The target is a regulator of ribonuclease activity B domain-containing protein from the Bacteroidota/Chlorobiota group.

Target sequence, possibly a single domain: MDYNKRLLRELNARVLELININGNDYESKPIRFHFYSKDENQATNLSIELYEMGGKIKPVVKFEDRWSIVAEFNNIQIEKNDIDNFTDVMVSLAEEFDCSYDGWETEM

Starting nanobody, numbered sequentially along the chain: EVQLVESGGGQVETGGSLRLSCQASGSTSPIKFNAWFRQRPGKEREFVATIIESNGGKTYGSSVKGRFTISRDNAKSTVYLQMNSLKPEDTAVYYCYARYSGGSSWGQGTQVTVSS

This is the structural model for those sequences.
Amino acid sequence: MDYNKRLLRELNARVLELININGNDYESKPIRFHFYSKDENQATNLSIELYEMGGKIKPVVKFEDRWSIVAEFNNIQIEKNDIDNFTDVMVSLAEEFDCSYDGWETEM
Amino acid sequence: EVQLVESGGGQVETGGSLRLSCQASGSTSPIKFNAWFRQRPGKEREFVATIIESNGGKTYGSSVKGRFTISRDNAKSTVYLQMNSLKPEDTAVYYCYARYSGGSSWGQGTQVTVSS
């Protein structure tokens, strides 16, 4: 599954705007990256790789016709350039495991 | 299949600098991105830095941003981590990582020890 980098950049900018509206300093807050897959084995394999990269992995769960992966990172700088580059990394990982990247969120 | 070999670790005093190297060999698959991770004593492995092959984009862990610099020399198939203003908290085993089509590779790690 291919991601449109322009759309990814726009989504990142929108999330960052929402965070800035709330005035939060989220350097102390975790960032959660979301993925899905129609194949449980690939979802598990992606979750293992994300865990080895220092992510905290929530249980892989089935939601409707797909498996949901959520990986939490505590030390990513929440700034436009850093987020754009790290989400490119996340998309690249998703593609290698035949999974789909579904965005990121943090506490507001 | 990419094989990665780290070098440049060692012992240094607080405030000092070290440069880690990670040389890649054995692969014809294009690298998608390179990264450095570390594992501090008693802690889980954590992200340190990444560099994207296609555009040179870089990301750093919040605890090292401003002090560490990742770079790549494609002619030498080598990724570097320049570590400046080192602190005792930077004491860890540092691992290099490469993601390429069809797989990933980890180095065996190099120890960095920062004394008071």
């Amino acid at each position: 599954m291919d991601y449109n980098k322009r759309l990814l950049r726009e989504l990142n900018a929108r999330v960052l705007e929402l965070i800035n509206i709330n005035g939060n300093d989220y350097e102390s807050k975790p960032i959660r990256f979301h993925f899905y897959s129609k194949d449980e084995n690939q979802a598990t394999n992606l979750s293992i790789e994300l865990y080895e990269m220092g992510g905290k992995i929530k249980p892989v769960v089935k939601f409707e016709d797909r498996w949901s992966i959520v990986a939490e990172f505590n030390n990513i700088q929440i700034e436009k350039n850093d987020i754009d580059n790290f989400t490119d990394v996340m998309v690249s990982l998703a593609e290698e495991f035949d999974c789909s990247y579904d965005g990121w969120e943090t506490e507001m | 299949e990419v094989q990665l070999v780290e070098s440049g670790g060692g012992q240094v005093e607080t405030g000092g600098s070290l440069r880690l190297s990670c040389q890649a060999s054995g692969s014809t698959s294009p690298i998608k991105f390179n990264a450095w991770f570390r594992q501090r004593p008693g802690k889980e492995r954590e992200f340190v830095a990444t560099i994207i092959e296609s555009n040179g984009g870089k990301t750093y862990g919040s605890s090292v941003k401003g002090r560490f610099t990742i770079s790549r020399d494609n002619a030498k198939s080598t990724v570097y981590l320049q570590m400046n203003s080192l602190k005792p908290e930077d004491t860890a085993v540092y691992y290099c990582y490469a993601r390429y089509s069809g797989g990933s590779s980890w180095g065996q790690g190099t120890q960095v020890t920062v004394s008071s």

The structures and effects on binding described here are a prediction model's presumably reasonable guesses, not measurements.

The first candidate is K32R, in the binder's CDR1, where Lys32 forms a salt bridge with the target's Glu96. Relative to the starting sequence, our working design, the swap is predicted to weaken the interaction. No reliable pose emerges. Arginine keeps the charge, so its larger, flatter tip may be the difficulty. Lys32 stays.

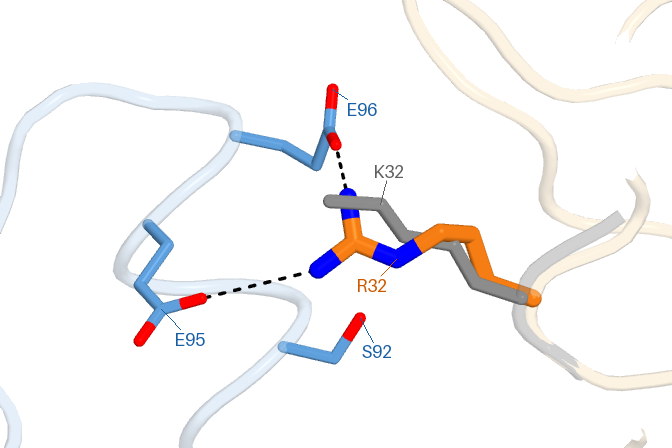
K32R near the target's Ser92, Glu95 and Glu96, with the old side chain gray, the new one orange and target residues blue. Throughout, dashed lines are the polar contacts of just the one model drawn; some don't hold up in repeat predictions, and the text doesn't count them.

R99M+S104N changes CDR3. Arg99 makes a salt bridge with the target's Glu49 and rests against its Leu93, Glu96 and Phe97, while Ser104 hydrogen-bonds to the same Glu49. The pair likely makes a much looser binder, and its placement is uncertain. Disturbing two partners of Glu49 at once, and leaving neither position positive, may be the cause.

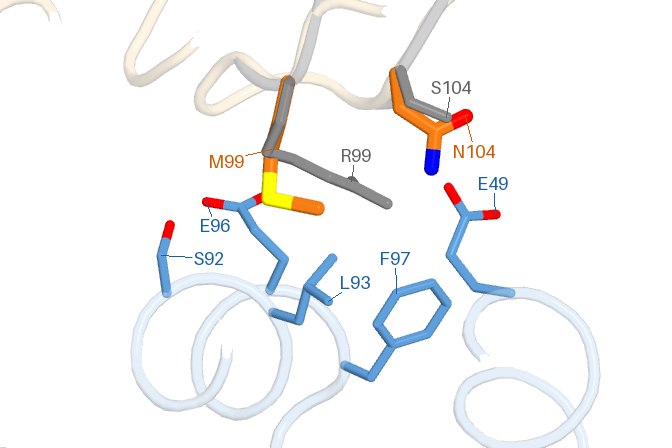
R99M+S104N, laid onto the earlier pose, near the target's Glu49, Leu93, Glu96 and Phe97.

F33P replaces a CDR1 ring that lies against the target's Val89 and Leu93. It probably impairs binding severely, and the model cannot settle on a complex. Proline offers far less hydrophobic surface and restricts the backbone, either of which could explain the loss.

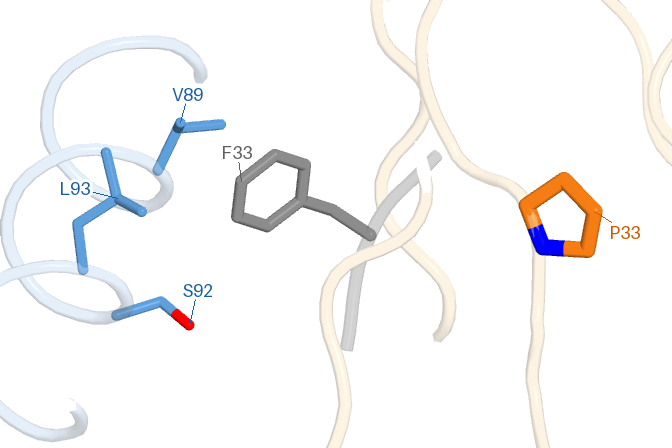
F33P, laid onto the earlier pose, near the target's Val89, Ser92 and Leu93.

In CDR2, I52Y alters a side chain packed against the target's Asn85 and Asp88. The predicted interaction is far weaker than the working design's. Again there is no dependable pose to inspect, but a rigid aromatic ring may be too large for this space.

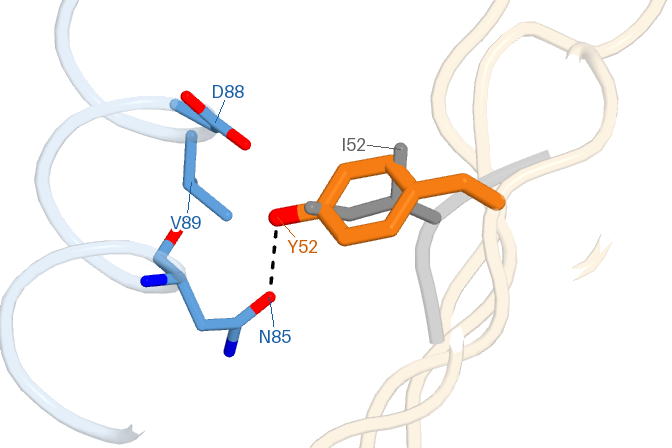
I52Y beside the target's Asn85, Asp88 and Val89.

S104R returns to the CDR3 serine that hydrogen-bonds to the target's Glu49. This swap likely makes a much tighter binder. Arg104 lies along Glu49 and forms salt bridges with both it and the target's Glu52, and the binder's Gly103 gains a backbone hydrogen bond to the target's Glu96. A long, positive side chain seems well matched to this acidic stretch of helix. The candidate becomes the working design.

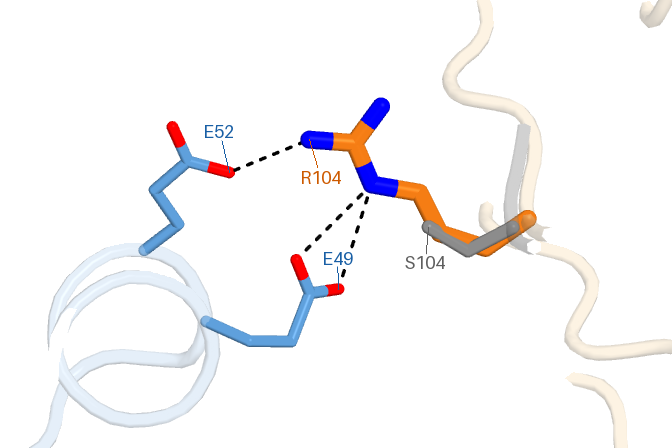
S104R beside the target's Glu49 and Glu52.

I52V+R99Y changes the CDR2 isoleucine on the target's Asn85 and Asp88, and the CDR3 arginine paired with its Glu49. It probably harms binding badly. Val52 hardly reaches the target. Tyr99 packs against the target's Ser92, Leu93 and Glu96 and adds hydrogen bonds, but the binder's Lys32 loses its salt bridge. Valine may be too short, or tyrosine may crowd its neighbours; this candidate cannot tell us which.

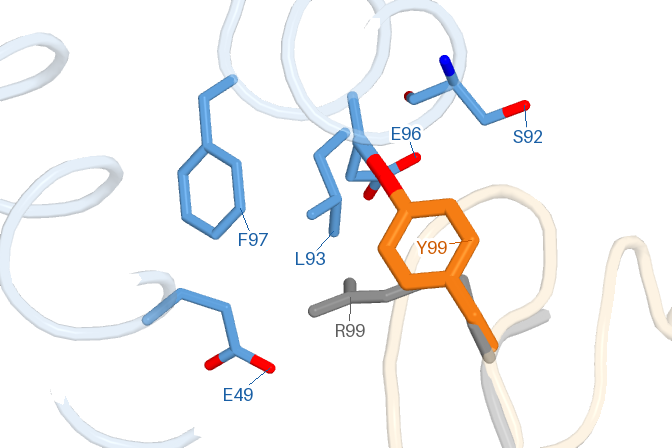
The R99Y swap near the target's Glu49, Ser92, Leu93, Glu96 and Phe97.

S54D involves a CDR2 serine that only grazes the target's Lys5. The interaction is predicted to be neither stronger nor weaker. Asp54 does form a salt bridge with Lys5, but an ion pair at the rim may barely repay the cost of shedding water, and the binder's Gly103 loses its hydrogen bond. The swap is not kept.

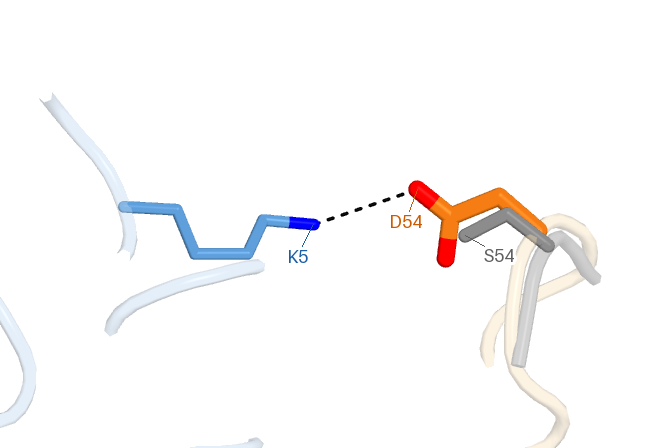
S54D beside the target's Lys5.

G57R+T59I also lies in CDR2. Gly57 just brushes the target's Asn85, while Thr59 packs against its Asp82 and Phe86 and hydrogen-bonds to their backbone. The result is likely a far looser binder. Arg57 rests on Asn85 but comes close to the target's Arg9, and Ile59 keeps some packing without the hydrogen bonds. Both charge repulsion and the missing hydroxyl are plausible causes.

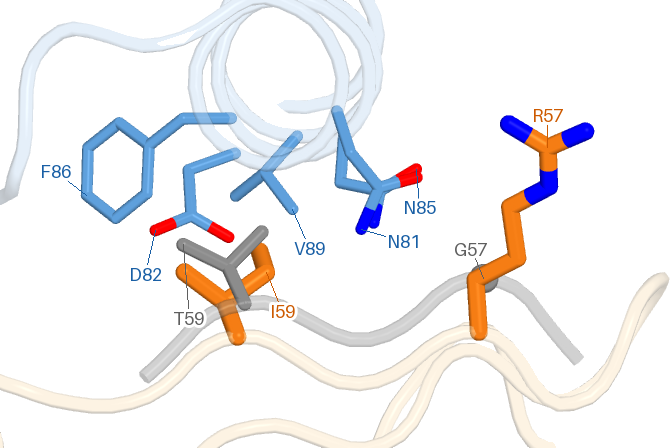
G57R+T59I near the target's Asp82, Asn85 and Phe86.

F33W+Y97E changes the CDR1 phenylalanine, now touching the target's Met53 and Val89, and the CDR3 tyrosine that hydrogen-bonds to its Glu49. Binding probably suffers greatly. Trp33 still finds hydrophobic partners in the target's Val89 and Leu93, but Glu97 puts a negative charge beside Glu49. That repulsion is a natural suspect, although tryptophan's bulk may contribute.

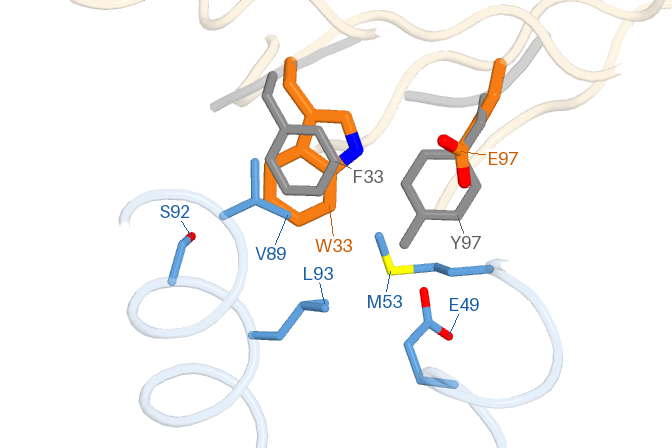
F33W+Y97E near the target's Glu49, Met53, Val89 and Leu93.

G57K changes only the CDR2 glycine that skims the target's Asn85. Relative to the working design, it is expected to make the interaction much weaker. Like the earlier arginine, Lys57 packs on Asn85 and approaches the target's positive Arg9. The binder's Thr50, Ile52 and Thr59 each lose packing, suggesting that a large side chain here unsettles the loop as well as bringing an unfavourable charge.

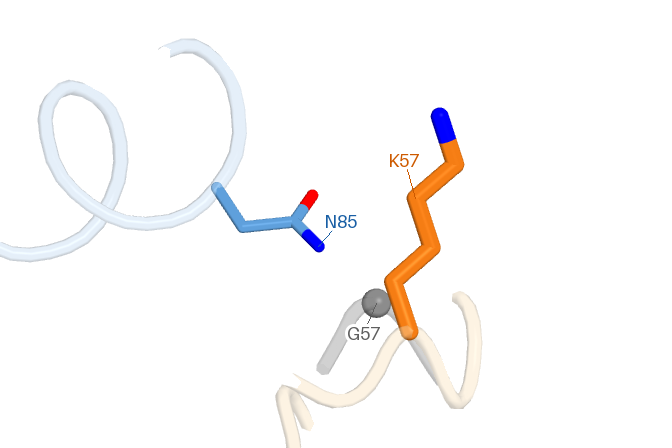
G57K beside the target's Asn85.

I52L+N55D pairs the CDR2 isoleucine on the target's Asn85 and Asp88 with an asparagine in faint contact with its Lys5 and Asp88. Together they likely make a tighter binder. Leu52 keeps both contacts and also reaches the target's Val89, perhaps because it branches farther from the backbone. Asp55 forms salt bridges with the target's Lys5 and Arg9, though it sits near the like-charged Asp88. Both swaps enter the working design.

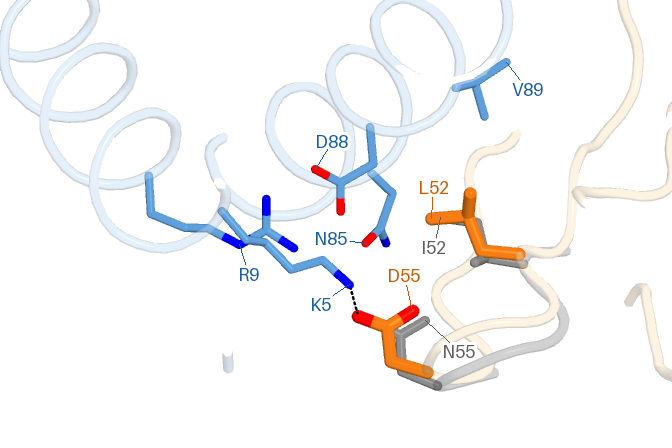
I52L+N55D near the target's Lys5, Arg9, Asn85, Asp88 and Val89.

F33K+R99K replaces the CDR1 ring on the target's Met53 and Val89, and the CDR3 arginine contacting its Glu49 and Phe97. The pair probably impairs binding heavily, leaving no trustworthy pose. Burying a lysine's charge on a hydrophobic patch should be costly, but the effect at position 33 is not separated from that at 99.

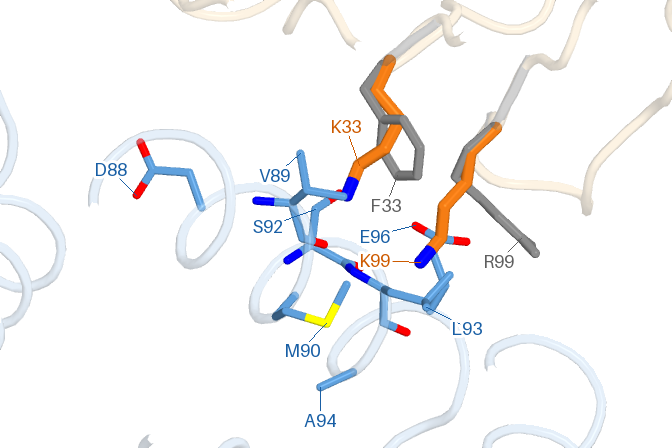
F33K+R99K, laid onto the earlier pose, near the target's Val89, Ser92, Leu93 and Glu96.

In K58T+R99L, CDR2's Lys58 hydrogen-bonds through its backbone to the target's Asn85, and CDR3's Arg99 again pairs with the target's Glu49 and touches its Phe97. The modelled interaction becomes stronger. Thr58 keeps the backbone bond, while Leu99 settles against the target's Ser92, Leu93 and Glu96. The binder's Lys32 gains packing, and its framework Arg45 takes over from Arg104 in pairing with the target's Glu52. With Arg104 already serving Glu49, position 99 may be better spent on hydrophobic contact, though Thr58 could share the credit. Both are carried forward.

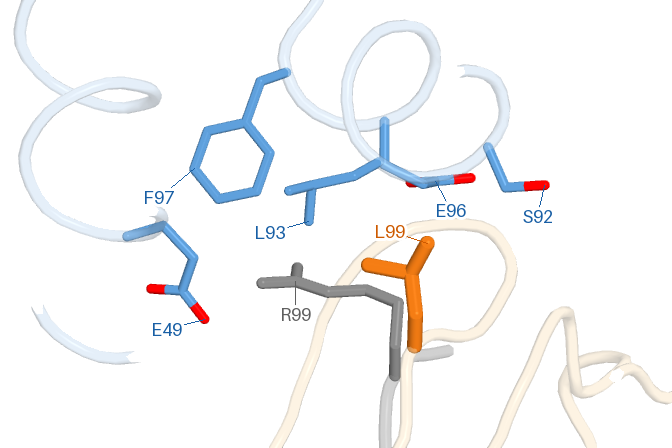
The R99L swap near the target's Glu49, Ser92, Leu93, Glu96 and Phe97.

D55N reverses an earlier CDR2 swap, removing an aspartate that pairs with the target's Lys5 and lies near its Asp88. The binder is likely neither tighter nor looser. Asn55 makes only glancing contact with the target's Arg9 and Asn85, so the lost attraction and the relieved repulsion may cancel. This hints that Leu52 supplied most of the earlier gain. The working design retains Asp55.

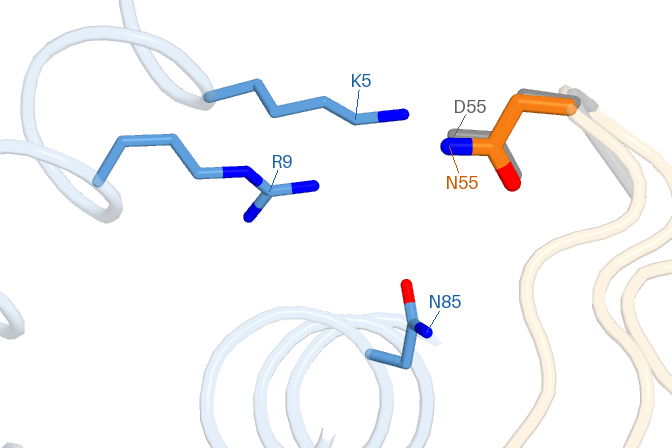
D55N near the target's Lys5, Arg9 and Asn85.

F33Y+G57H alters the CDR1 ring, now on the target's Val89 and Ser92, and the CDR2 glycine at the edge of its Asn85. It probably damages binding substantially. Tyr33 keeps only Val89, His57 presses on Asn85, and the binder's Lys32 and Arg45 lose their recent gains. Histidine is mostly uncharged, so bulk alone may be a problem at 57, unless the new hydroxyl at 33 is responsible.

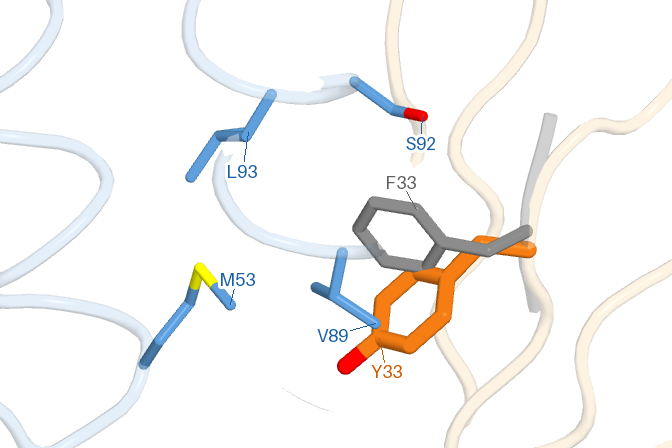
The F33Y swap near the target's Met53, Val89, Ser92 and Leu93.

T59K replaces the CDR2 threonine that packs against the target's Asp82 and Phe86 and hydrogen-bonds to the latter's backbone. The interaction is predicted to be far weaker than the working design's. Lys59 lies along the target's Asn81, Asp82 and Asn85, abandoning Phe86 without forming a salt bridge. Like isoleucine before it, lysine lacks the short, hydroxyl-bearing shape that seems to fit here.

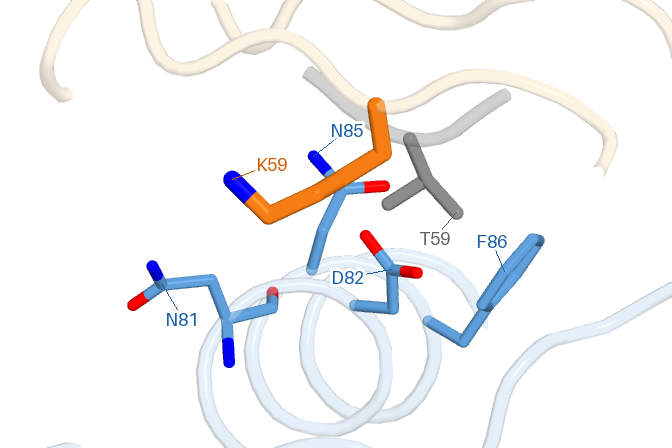
T59K near the target's Asn81, Asp82, Asn85 and Phe86.

K32N+Y97V changes two loops. CDR1's Lys32 now packs on the target's Ser92 and Glu96 and forms salt bridges with its Glu95 and Glu96; CDR3's Tyr97 leans on and hydrogen-bonds to its Glu49. The candidate is likely a much looser binder, with no well-defined pose. Both replacements are shorter, and presumably neither can maintain its link to the target's glutamates.

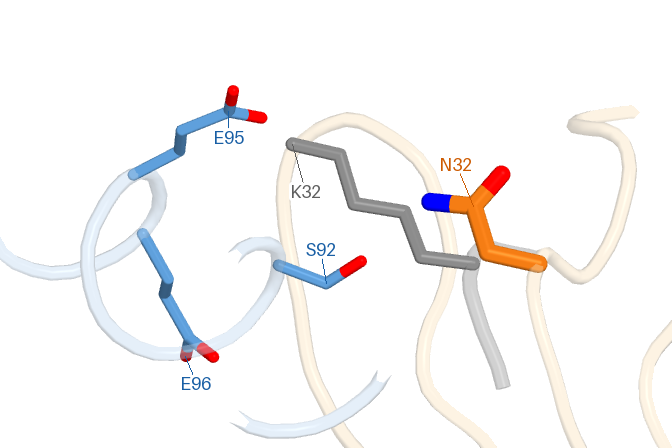
The K32N swap near the target's Ser92, Glu95 and Glu96.

L52K+L99T replaces CDR2's leucine on the target's Asn85, Asp88 and Val89, and CDR3's leucine on its Ser92, Leu93 and Glu96. Binding is probably far worse. Lys52 gains a salt bridge with Asp88 and a hydrogen bond to Asn85, but leaves Val89 and approaches the target's positive Lys5 and Arg9. Thr99 holds no lasting contact. The new polar bonds apparently cannot offset the repulsion and lost packing.

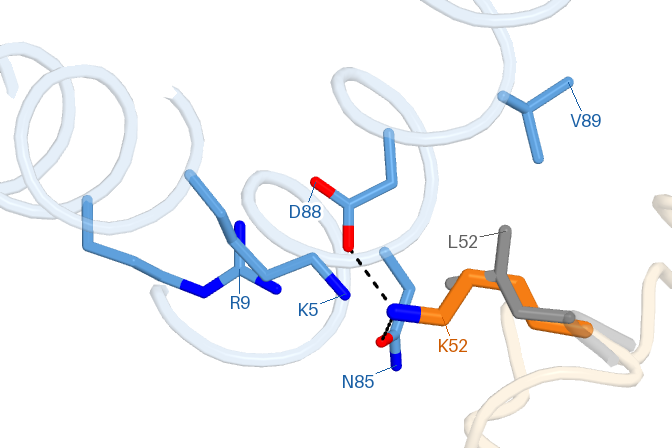
The L52K swap near the target's Lys5, Arg9, Asn85, Asp88 and Val89.

The best design overall carries I52L+N55D+K58T+R99L+S104R and is predicted to bind far better than the start, with a confidently modelled interface.

Its sequence is: EVQLVESGGGQVETGGSLRLSCQASGSTSPIKFNAWFRQRPGKEREFVATILESDGGTTYGSSVKGRFTISRDNAKSTVYLQMNSLKPEDTAVYYCYALYSGGRSWGQGTQVTVSS

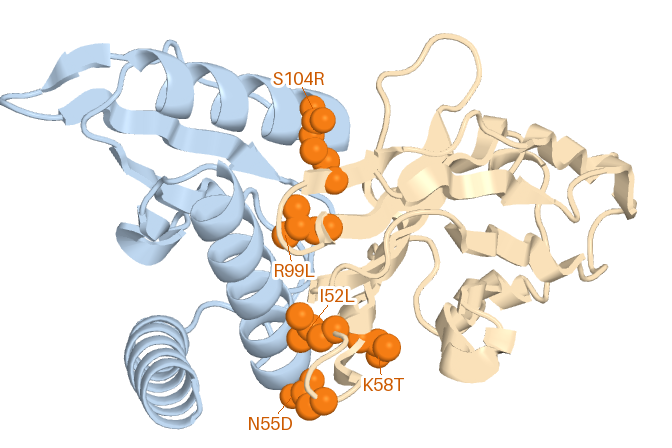
The whole final complex, with the target pale blue, the binder pale orange and side chains that differ from the start shown as orange spheres.

The predictions favor a binder that covers the target's helix from Asp82 to Phe97 with well-fitted hydrophobic side chains: Phe33, Leu52 and Leu99, around the target's Val89, Ser92 and Leu93. They also favor positive partners for the flanking glutamates. The binder's Arg104, the clearest single gain, joins its Tyr97 at the target's Glu49, and its Lys32 meets the target's Glu95 and Glu96, where even arginine fares worse.

In CDR2 the preference is for small residues: glycine at 57, and threonine at 59 to hydrogen-bond with the target's backbone. Framework residues present throughout complete the modelled interface, with the binder's Phe37 on the target's Met53, Phe47 on its Ile76 and Phe86, and Lys65 paired with its Glu79 and Asp82.

The predictions argue against bulk at binder position 57, an aromatic ring at 52, proline at 33, positive charge near the target's Lys5 and Arg9 and, less certainly, negative charge beside its Glu49. Acidic residues at binder positions 54 and 55 appear tolerated, but their salt bridges bring no clear predicted benefit.